# Fitting a nanobody to a cysteine hydrolase

The site on this cysteine hydrolase posed a problem of mixed chemistry. Leucines, prolines and a phenylalanine lay across its helices and loops, interspersed with lysines, an arginine and other polar groups. A binder had to cover the nonpolar surface while accommodating neighbours that are costly to remove from water.

Target sequence: MTKILLLIDFINEIVHEDGKLAKRGYLEFIRKNNTFINLKKLIQKARDFKIMIINIKVGFSEDYKEAPLNSPLFGLVKKFNALKLDTWATDFHSELEIMEGDKIIIKHRVSAVYGTQLLPTLRALSVDHVYIAGVATDLAVQTTARELHDMDFRITIVEDCCAAANYEDHKATLFTINKIAEIVKVNDLVFN

Starting nanobody sequence: QVQLQESGGGLVQPGGSLRLSCAASGDISNINYVGWYRQAPGHQRELVAVKALYGLAMYTESVKGRFTISRDNARKMVYLQMNSLKPEDTAVYYCNAERVLTRGGEQTRIEYWGQGTQVTVSS

Predicted starting complex, target first:
């Protein structure tokens, strides 16, 4: 019974005050809800129980060859030079305290599963329980959780380590996803 | 073919407001993005605002919070509301539309441009 912690899209472009996407509500949400304070607790708990951490980032190569042309979410990244891999924009936020042994997976869509090495990695490690935190609650977190549920993984979402553009979308997502995932706050989380 | 025609340009004082309109005609059924660009004398044309059919709009940094792009599909109109205008906003403003075609697994963009409308912000 192997457990793993996924941290989704805590990258500068999305969560740093100078990030091109951060002022869509994510920065305000994170500040108001103490998301990084909670995330530091989650990471420390994972370290203390020797839970492997996978950090996932969304981004595109310098020529944007992976970016879709017809996407309301991603179709404009090239025009605005957004989410470019190997730049500060797609570096993890400094608050994450990334360690050398942590695994990094790059994605090019909303899902952390679709088109990535995540599923093969989870299978090779014999993972059966996935804990999820990330940005956004109603996008990458939700999509990833629903896909992994359909792949027969047990899912726990750490709600106060997730962020969305507004709290209404965050709450609505958690309400509906509780049909297929356990929802916990970091202070109540115990890795068994 | 898509044809775009801008209107609403003119002379305005600093701090004033202007609303640009772009009327679209022809085969607009598959337009993926609409936008506004501008070109000041001696400068290259630059992106101002772009909006997908049902996504969030994106703006160049210098106009964020002051300009708003919107789309009225029923009337085949694209608008640019420009508030808190500055002399630096003086330019010819061009309406843009883009269509994405998929052919043999490859995607290409087809762009349509209006003729431009002059905006002058003078003290």
């Amino acid at each position: 019974m192997t457990k793993i912690l996924l941290l989704i899209d805590f990258i500068n472009e999305i969560v740093h005050e100078d990030g091109k996407l951060a002022k869509r509500g994510y920065l305000e949400f994170i500040r108001k809800n103490n998301t990084f304070i909670n995330l530091k607790k989650l990471i420390q708990k994972a370290r203390d129980f020797k839970i492997m951490i996978i950090n996932i980032k969304v981004g595109f190569s310098e020529d944007y060859k992976e970016a879709p042309l017809n996407s309301p979410l991603f179709g404009l990244v090239k025009k605005f030079n957004a989410l470019k891999l190997d730049t500060w924009a797609t570096d993890f936020h400094s608050e994450l305290e990334i360690m050398e042994g942590d695994k990094i997976i790059i994605k090019h869509r909303v899902s952390a599963v679709y088109g990535t090495q995540l599923l093969p990695t989870l299978r090779a490690l014999s993972v059966d329980h996935v804990y999820i935190a990330g940005v956004a609650t109603d996008l990458a977190v939700q999509t990833t959780a629903r896909e992994l549920h359909d792949m027969d993984f047990r899912i726990t979402i750490v709600e106060d380590c997730c962020a969305a553009a507004n709290y209404e979308d965050h709450k609505a997502t958690l309400f509906t996803i509780n049909k297929i995932a356990e929802i916990v706050k970091v202070n109540d989380l115990v890795f068994n | 073919q898509v044809q775009l025609q801008e209107s609403g340009g003119g002379l305005v004082q600093p701090g004033g407001s202007l609303r640009l309109s772009c009327a679209a005609s022809g085969d607009i059924s598959n337009i993926n993005y609409v936008g506004w660009y501008r070109q000041a004398p001696g400068h290259q044309r630059e992106l101002v605002a772009v909006k997908a059919l049902y996504g969030l709009a994106m703006y160049t940094e210098s106009v964020k919070g002051r300009f708003t792009i919107s789309r009225d599909n029923a009337r085949k109109m694209v608008y640019l509301q420009m508030n808190s205008l500055k002399p630096e906003d003086t330019a010819v403003y061009y309406c843009n539309a883009e269509r994405v075609l998929t052919r043999g697994g490859e995607q290409t963009r087809i762009e349509y441009w209006g003729q431009g409308t002059q905006v002058t912000v003078s003290s």

All structures and binding outcomes here were computed, and none was measured. Numbering runs sequentially along each chain, without an antibody scheme.

Each candidate was made from the best design so far, called the parent sequence. Mutated residues always belong to the nanobody, and their contact partners to the target.

## 1. N32->Q + V50->Y + Q107->Y + E111->W

In the starting nanobody, N32 in CDR1 hydrogen-bonded to target N70, and V50 in CDR2 rested against L76 and F80. In CDR3, Q107 lay against L69, while E111 had no lasting partner. Predicted binding was greatly diminished by the four mutations.

No reliable bound arrangement emerged. Tyrosine may have been too bulky for the valine's place, but its effect could not be separated from the others.

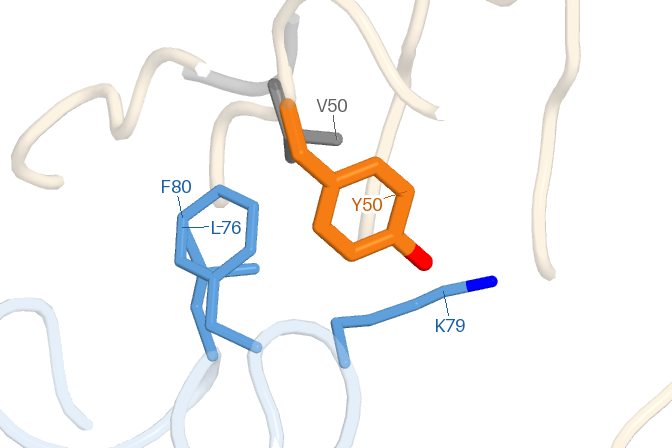
Close-up of V50->Y with target L76, K79 and F80, showing the old side chain in gray, the new one in orange and target residues in blue. Dashes in these pictures mark polar contacts in a single prediction; some don't hold up in repeat predictions, and the text doesn't count them.

## 2. Y33->F + V50->P + A52->G + E111->N

Y33 in CDR1 hydrogen-bonded to the target backbone at L69 and S71 and covered G75 and L76. V50 touched L76 and F80, A52 touched P72, and E111 had no steady contact. Computed binding after these mutations was sharply reduced.

The nanobody could not be placed with confidence. Proline and glycine might have disturbed the CDR2 backbone, although no single mutation could be blamed.

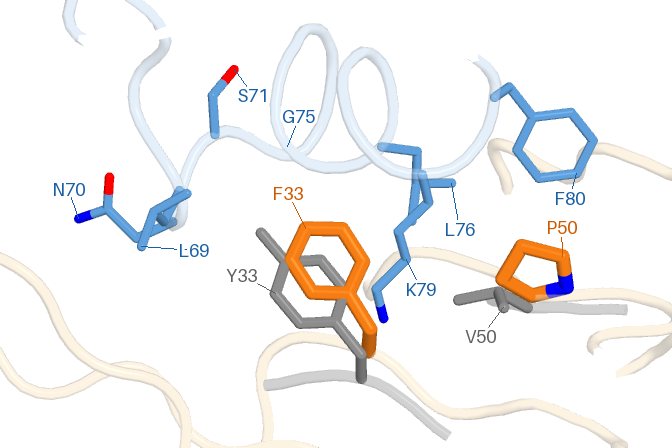
Y33->F + V50->P with target L69, N70, S71, G75, L76, K79 and F80.

## 3. Y33->N

This candidate changed only the tyrosine that bridged the target's L69 and S71 backbone and its helix at G75 and L76. Its predicted affinity, set against the parent sequence, came out behind.

The binding geometry was again uncertain. Asparagine can form hydrogen bonds, but it probably lacked the reach and broad surface of the ring. The starting design remained the parent sequence.

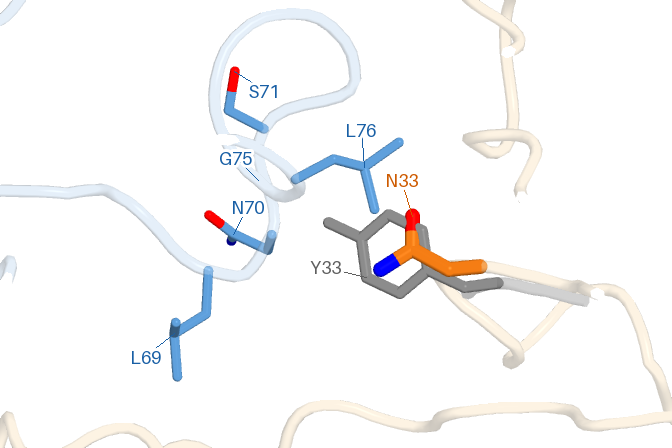
Y33->N with target L69, N70, S71, G75 and L76.

## 4. R109->P

R109 in CDR3 leaned on target L69 and hydrogen-bonded to the backbone of G75, with its positive charge near that of K79. The modelling suggested that R109->P enhanced recognition of the target.

Proline only grazed L69. Elsewhere, binder V50 gained contact with K79, binder M58 reached L21, and binder Q107 hydrogen-bonded to N70. Hydrogen bonds from binder N32 and Y37 to N70 and K79, respectively, were lost. Relief of charge repulsion was a plausible cause of the gain, though proline may also have stiffened the loop. The mutation was carried forward.

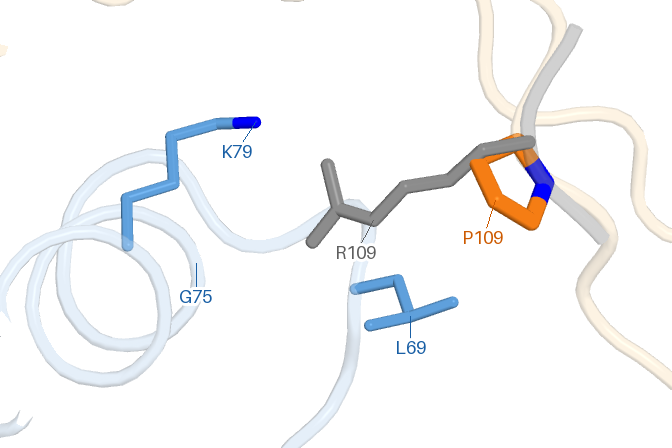
R109->P with target L69, G75 and K79.

## 5. Y33->E

Here glutamate replaced Y33, which still bonded to the target backbone at L69 and S71 and lay against L69, G75 and L76. Predicted binding was diminished by the mutation.

E33 formed a salt bridge with target K79, but binder L47 and V50 lost contact with that lysine, and binder Q107 lost its bond to N70. The new charge pair apparently did not repay the loss of the ring and these other contacts.

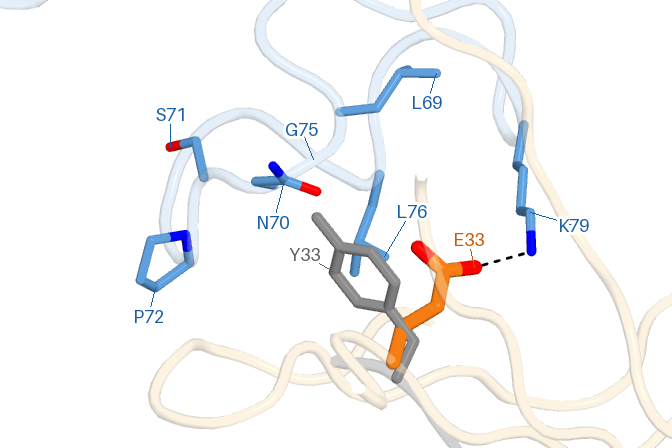
Y33->E with target L69, N70, S71, P72, G75, L76 and K79.

## 6. Y54->Q + Y59->F

In CDR2, Y54 rested on target P72, and Y59 brushed F80. Modelled binding after the pair of mutations was essentially unchanged, and the parent sequence stayed.

Q54 kept no steady contact, while F59 still brushed F80. Neither the ring at 54 nor the hydroxyl at 59 seemed to contribute much.

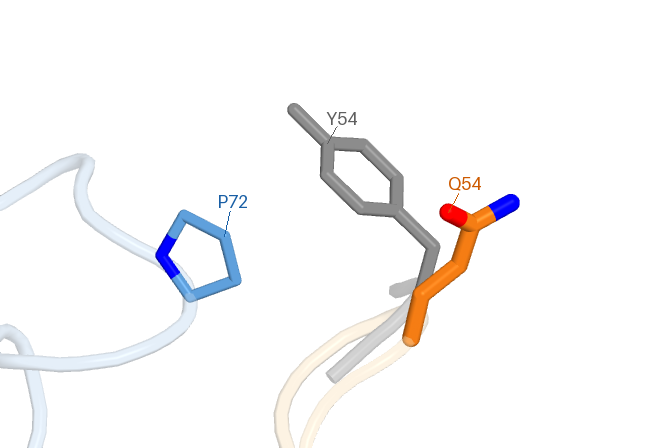
Y54->Q with target P72.

## 7. A57->S

A57 in CDR2 hydrogen-bonded through its backbone to target R24. The expected affinity of the serine variant came out about even with the parent sequence, and it was not adopted.

S57 had no persistent target contact, suggesting that the bond to R24 was dispensable in this setting.

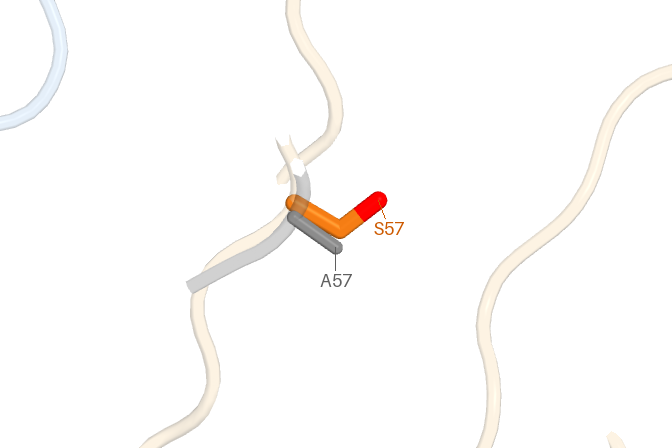
A57->S, with no target residue near enough to be drawn.

## 8. L101->V

L101 in CDR3 had no regular partner on the target. The modelling suggested that shortening it to valine did not appreciably affect recognition.

V101 found no partner either, as might be expected of a conservative change outside the contact surface. The parent sequence was retained.

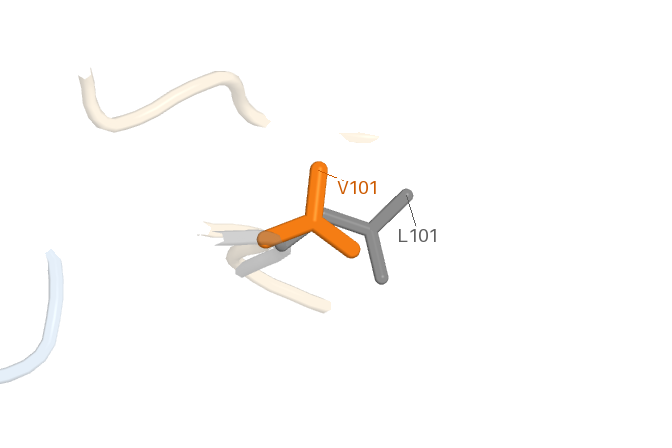
L101->V, with no target residue close enough to show.

## 9. Y33->F + A57->S

Here the hydroxyl was removed from Y33, which bonded to the target's L69 and S71 backbone and touched L69, G75 and L76. A57, with its backbone bond to R24, again became serine. Predicted binding was enhanced, and both mutations entered the parent sequence.

F33 gave up the hydrogen bonds and sat against G75, L76 and K79. S57 had no steady contact, and binder E61 gained a salt bridge to target K23. Because A57->S alone had been neutral in the same parent sequence, Y33->F was the likely source of the gain. Without its hydroxyl, the ring may have settled better against the helix and the hydrocarbon stem of the lysine. Candidate 2 had also contained Y33->F, showing how companion mutations can conceal a useful one.

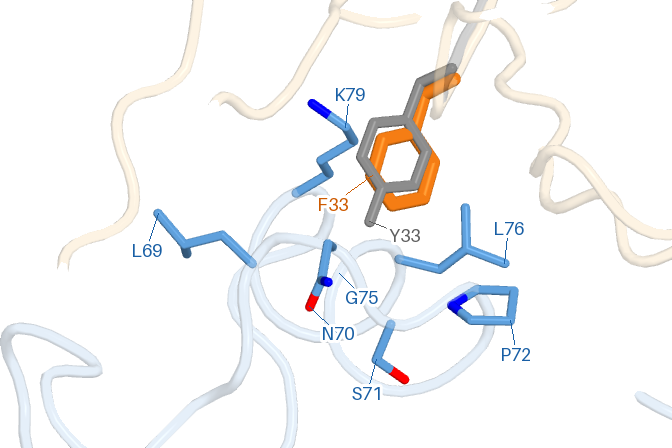
Y33->F with target L69, N70, S71, P72, G75, L76 and K79.

## 10. L56->Y + M58->F + Y59->W + E98->Y

In CDR2, L56 touched target L73, M58 lay among L21, L76 and F80, and Y59 skimmed F80. E98 in CDR3 formed a salt bridge with K79. Computed binding after all four mutations was about the same, and none was kept.

Y56 grazed L73 and L139, F58 lay against R24, W59 had no stable partner, and Y98 traded the salt bridge for contact with L76 and K79. Binder N32 and Y37 regained their hydrogen bonds, but binder F33 and V50 lost K79, and V50 also lost F80. Gains and losses may have cancelled.

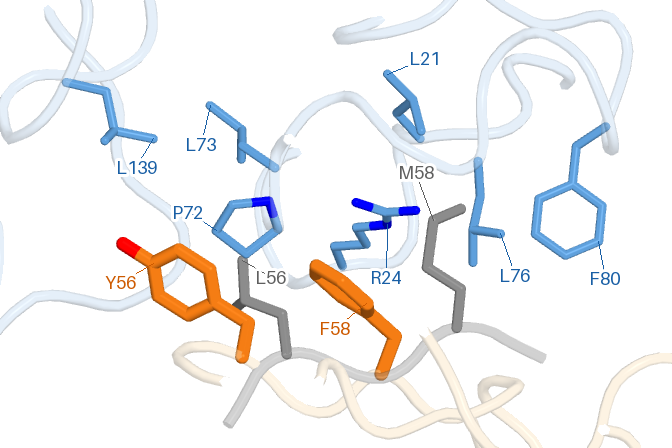
M58->F + L56->Y with target L21, R24, P72, L73, L76, F80 and L139.

## 11. N32->K + F33->I

N32 now made only glancing contact with target N70, while F33 covered G75, L76 and K79. The predicted affinity of this variant came out far behind that of the parent sequence.

No dependable complex was obtained. Branched isoleucine may have fitted poorly where a flat ring had lain, and lysine brought positive charge toward an already basic site. Either or both could have been responsible.

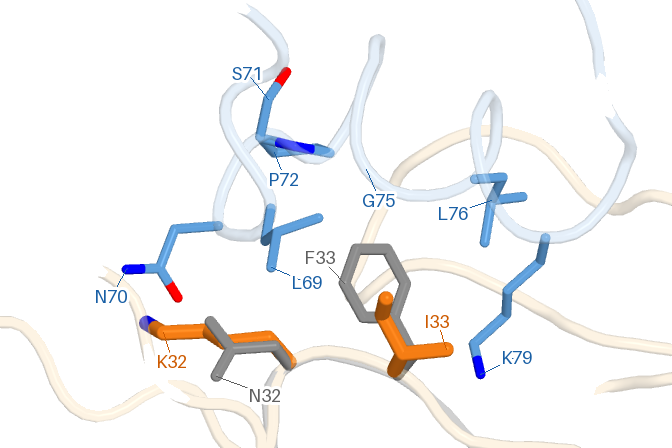
F33->I + N32->K with target L69, N70, S71, P72, G75, L76 and K79.

## 12. L53->S + Y54->G

In CDR2, L53 had no consistent target contact, and Y54 lay on P72. The modelling suggested that shrinking both residues enhanced recognition, and the pair was carried forward.

S53 and G54 each touched P72 only lightly, so the contacts did not explain the gain. Smaller residues may have let the loop adopt a more comfortable shape. Losing the ring was probably not sufficient, since candidate 6 had also removed it.

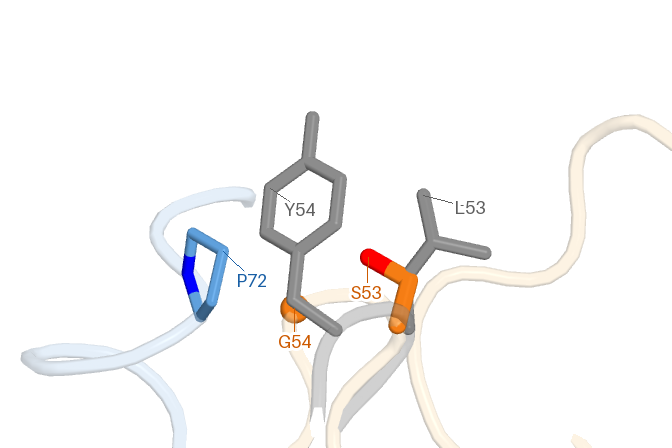
Y54->G + L53->S with target P72.

## 13. I28->L + E106->Q

Here the mutations fell on I28 in CDR1 and E106 in CDR3, neither in steady contact with the target. Predicted binding was essentially unaffected, and the parent sequence stood.

Neither replacement engaged the target, which probably explained the tolerance.

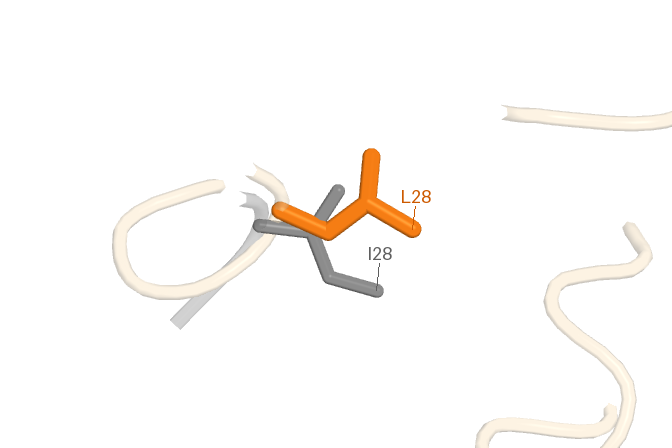
I28->L, with no target residue within drawing range.

## 14. I31->F + G55->T + R99->Q + E111->D

I31 in CDR1, G55 in CDR2, and R99 and E111 in CDR3 all lacked lasting target contacts. Modelled binding after these mutations was improved, and all four joined the parent sequence.

The new residues also lacked such contacts, leaving no direct explanation. Altered loop shape or the removal of arginine's positive charge might have helped, but no mutation was tested alone.

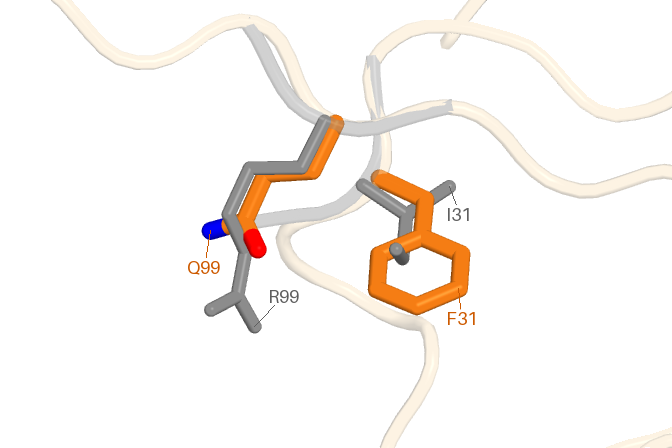
I31->F + R99->Q, with no target residue near enough to appear.

## 15. F33->L + L56->F

F33 lay across target P72, G75, L76 and K79, and L56 touched L73. The predicted affinity of this variant, set against the parent sequence, came out far behind.

L33 kept G75, L76 and K79 but lost P72, while F56 touched R24 as well as L73. Binder N32 gained contact with N70 and a bond to the L69 backbone, and binder Q107 exchanged its bond to N70 for one to the A67 backbone. Binder V50 lost K79, and binder S57 lost a backbone bond to R24 that had reappeared in the parent sequence. Leucine may have been a poor substitute for the flat ring, or F56 may have displaced CDR2. Neither mutation was kept.

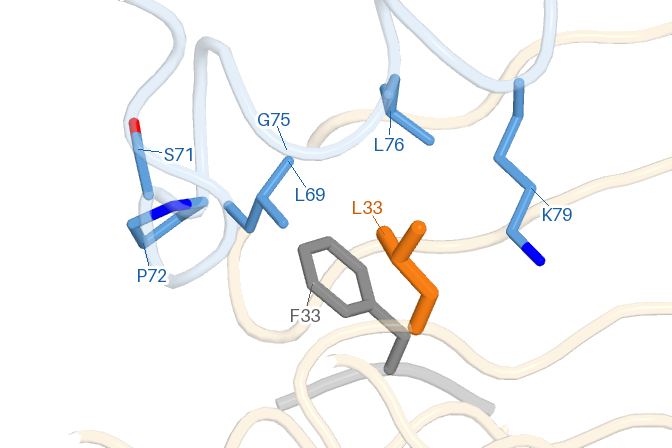
F33->L with target L69, S71, P72, G75, L76 and K79.

## What the predictions favoured

The best design was candidate 14, predicted to bind far better than the starting nanobody. It carried I31->F + Y33->F + L53->S + Y54->G + G55->T + A57->S + R99->Q + R109->P + E111->D, and its interface was modelled with confidence.

Final sequence: QVQLQESGGGLVQPGGSLRLSCAASGDISNFNFVGWYRQAPGHQRELVAVKASGTLSMYTESVKGRFTISRDNARKMVYLQMNSLKPEDTAVYYCNAEQVLTRGGEQTPIDYWGQGTQVTVSS

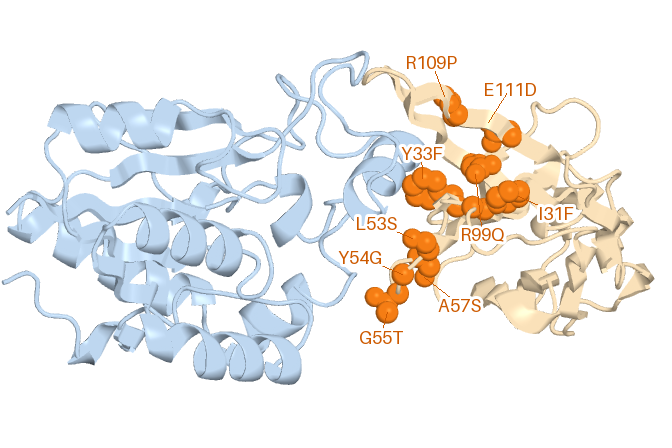
The whole final complex, with the target in pale blue, the binder in pale orange and side chains that differ from the start as orange spheres.

The predictions favoured a nonpolar cover over the target's helical surface from P72 to F80. Phenylalanine served best among the residues tried at binder position 33, alongside binder L47, V50, A52, L56 and M58. Around this core, binder E98 paired with target K79, the binder S57 backbone bonded to R24, and binder V100 and Q107 held L69 and N70 through packing and hydrogen bonds. Small residues at 53 and 54 were favoured as a pair, as was proline in place of the arginine at 109 near target K79.

The predictions argued against asparagine or glutamate at binder position 33. Aliphatic residues there, and tyrosine or proline at 50, also appeared only in much poorer candidates, though always with other mutations. Overall, they favoured a flat nonpolar ring at 33, a compact hydrophobic side chain at 50, and no positive charge beside target K79.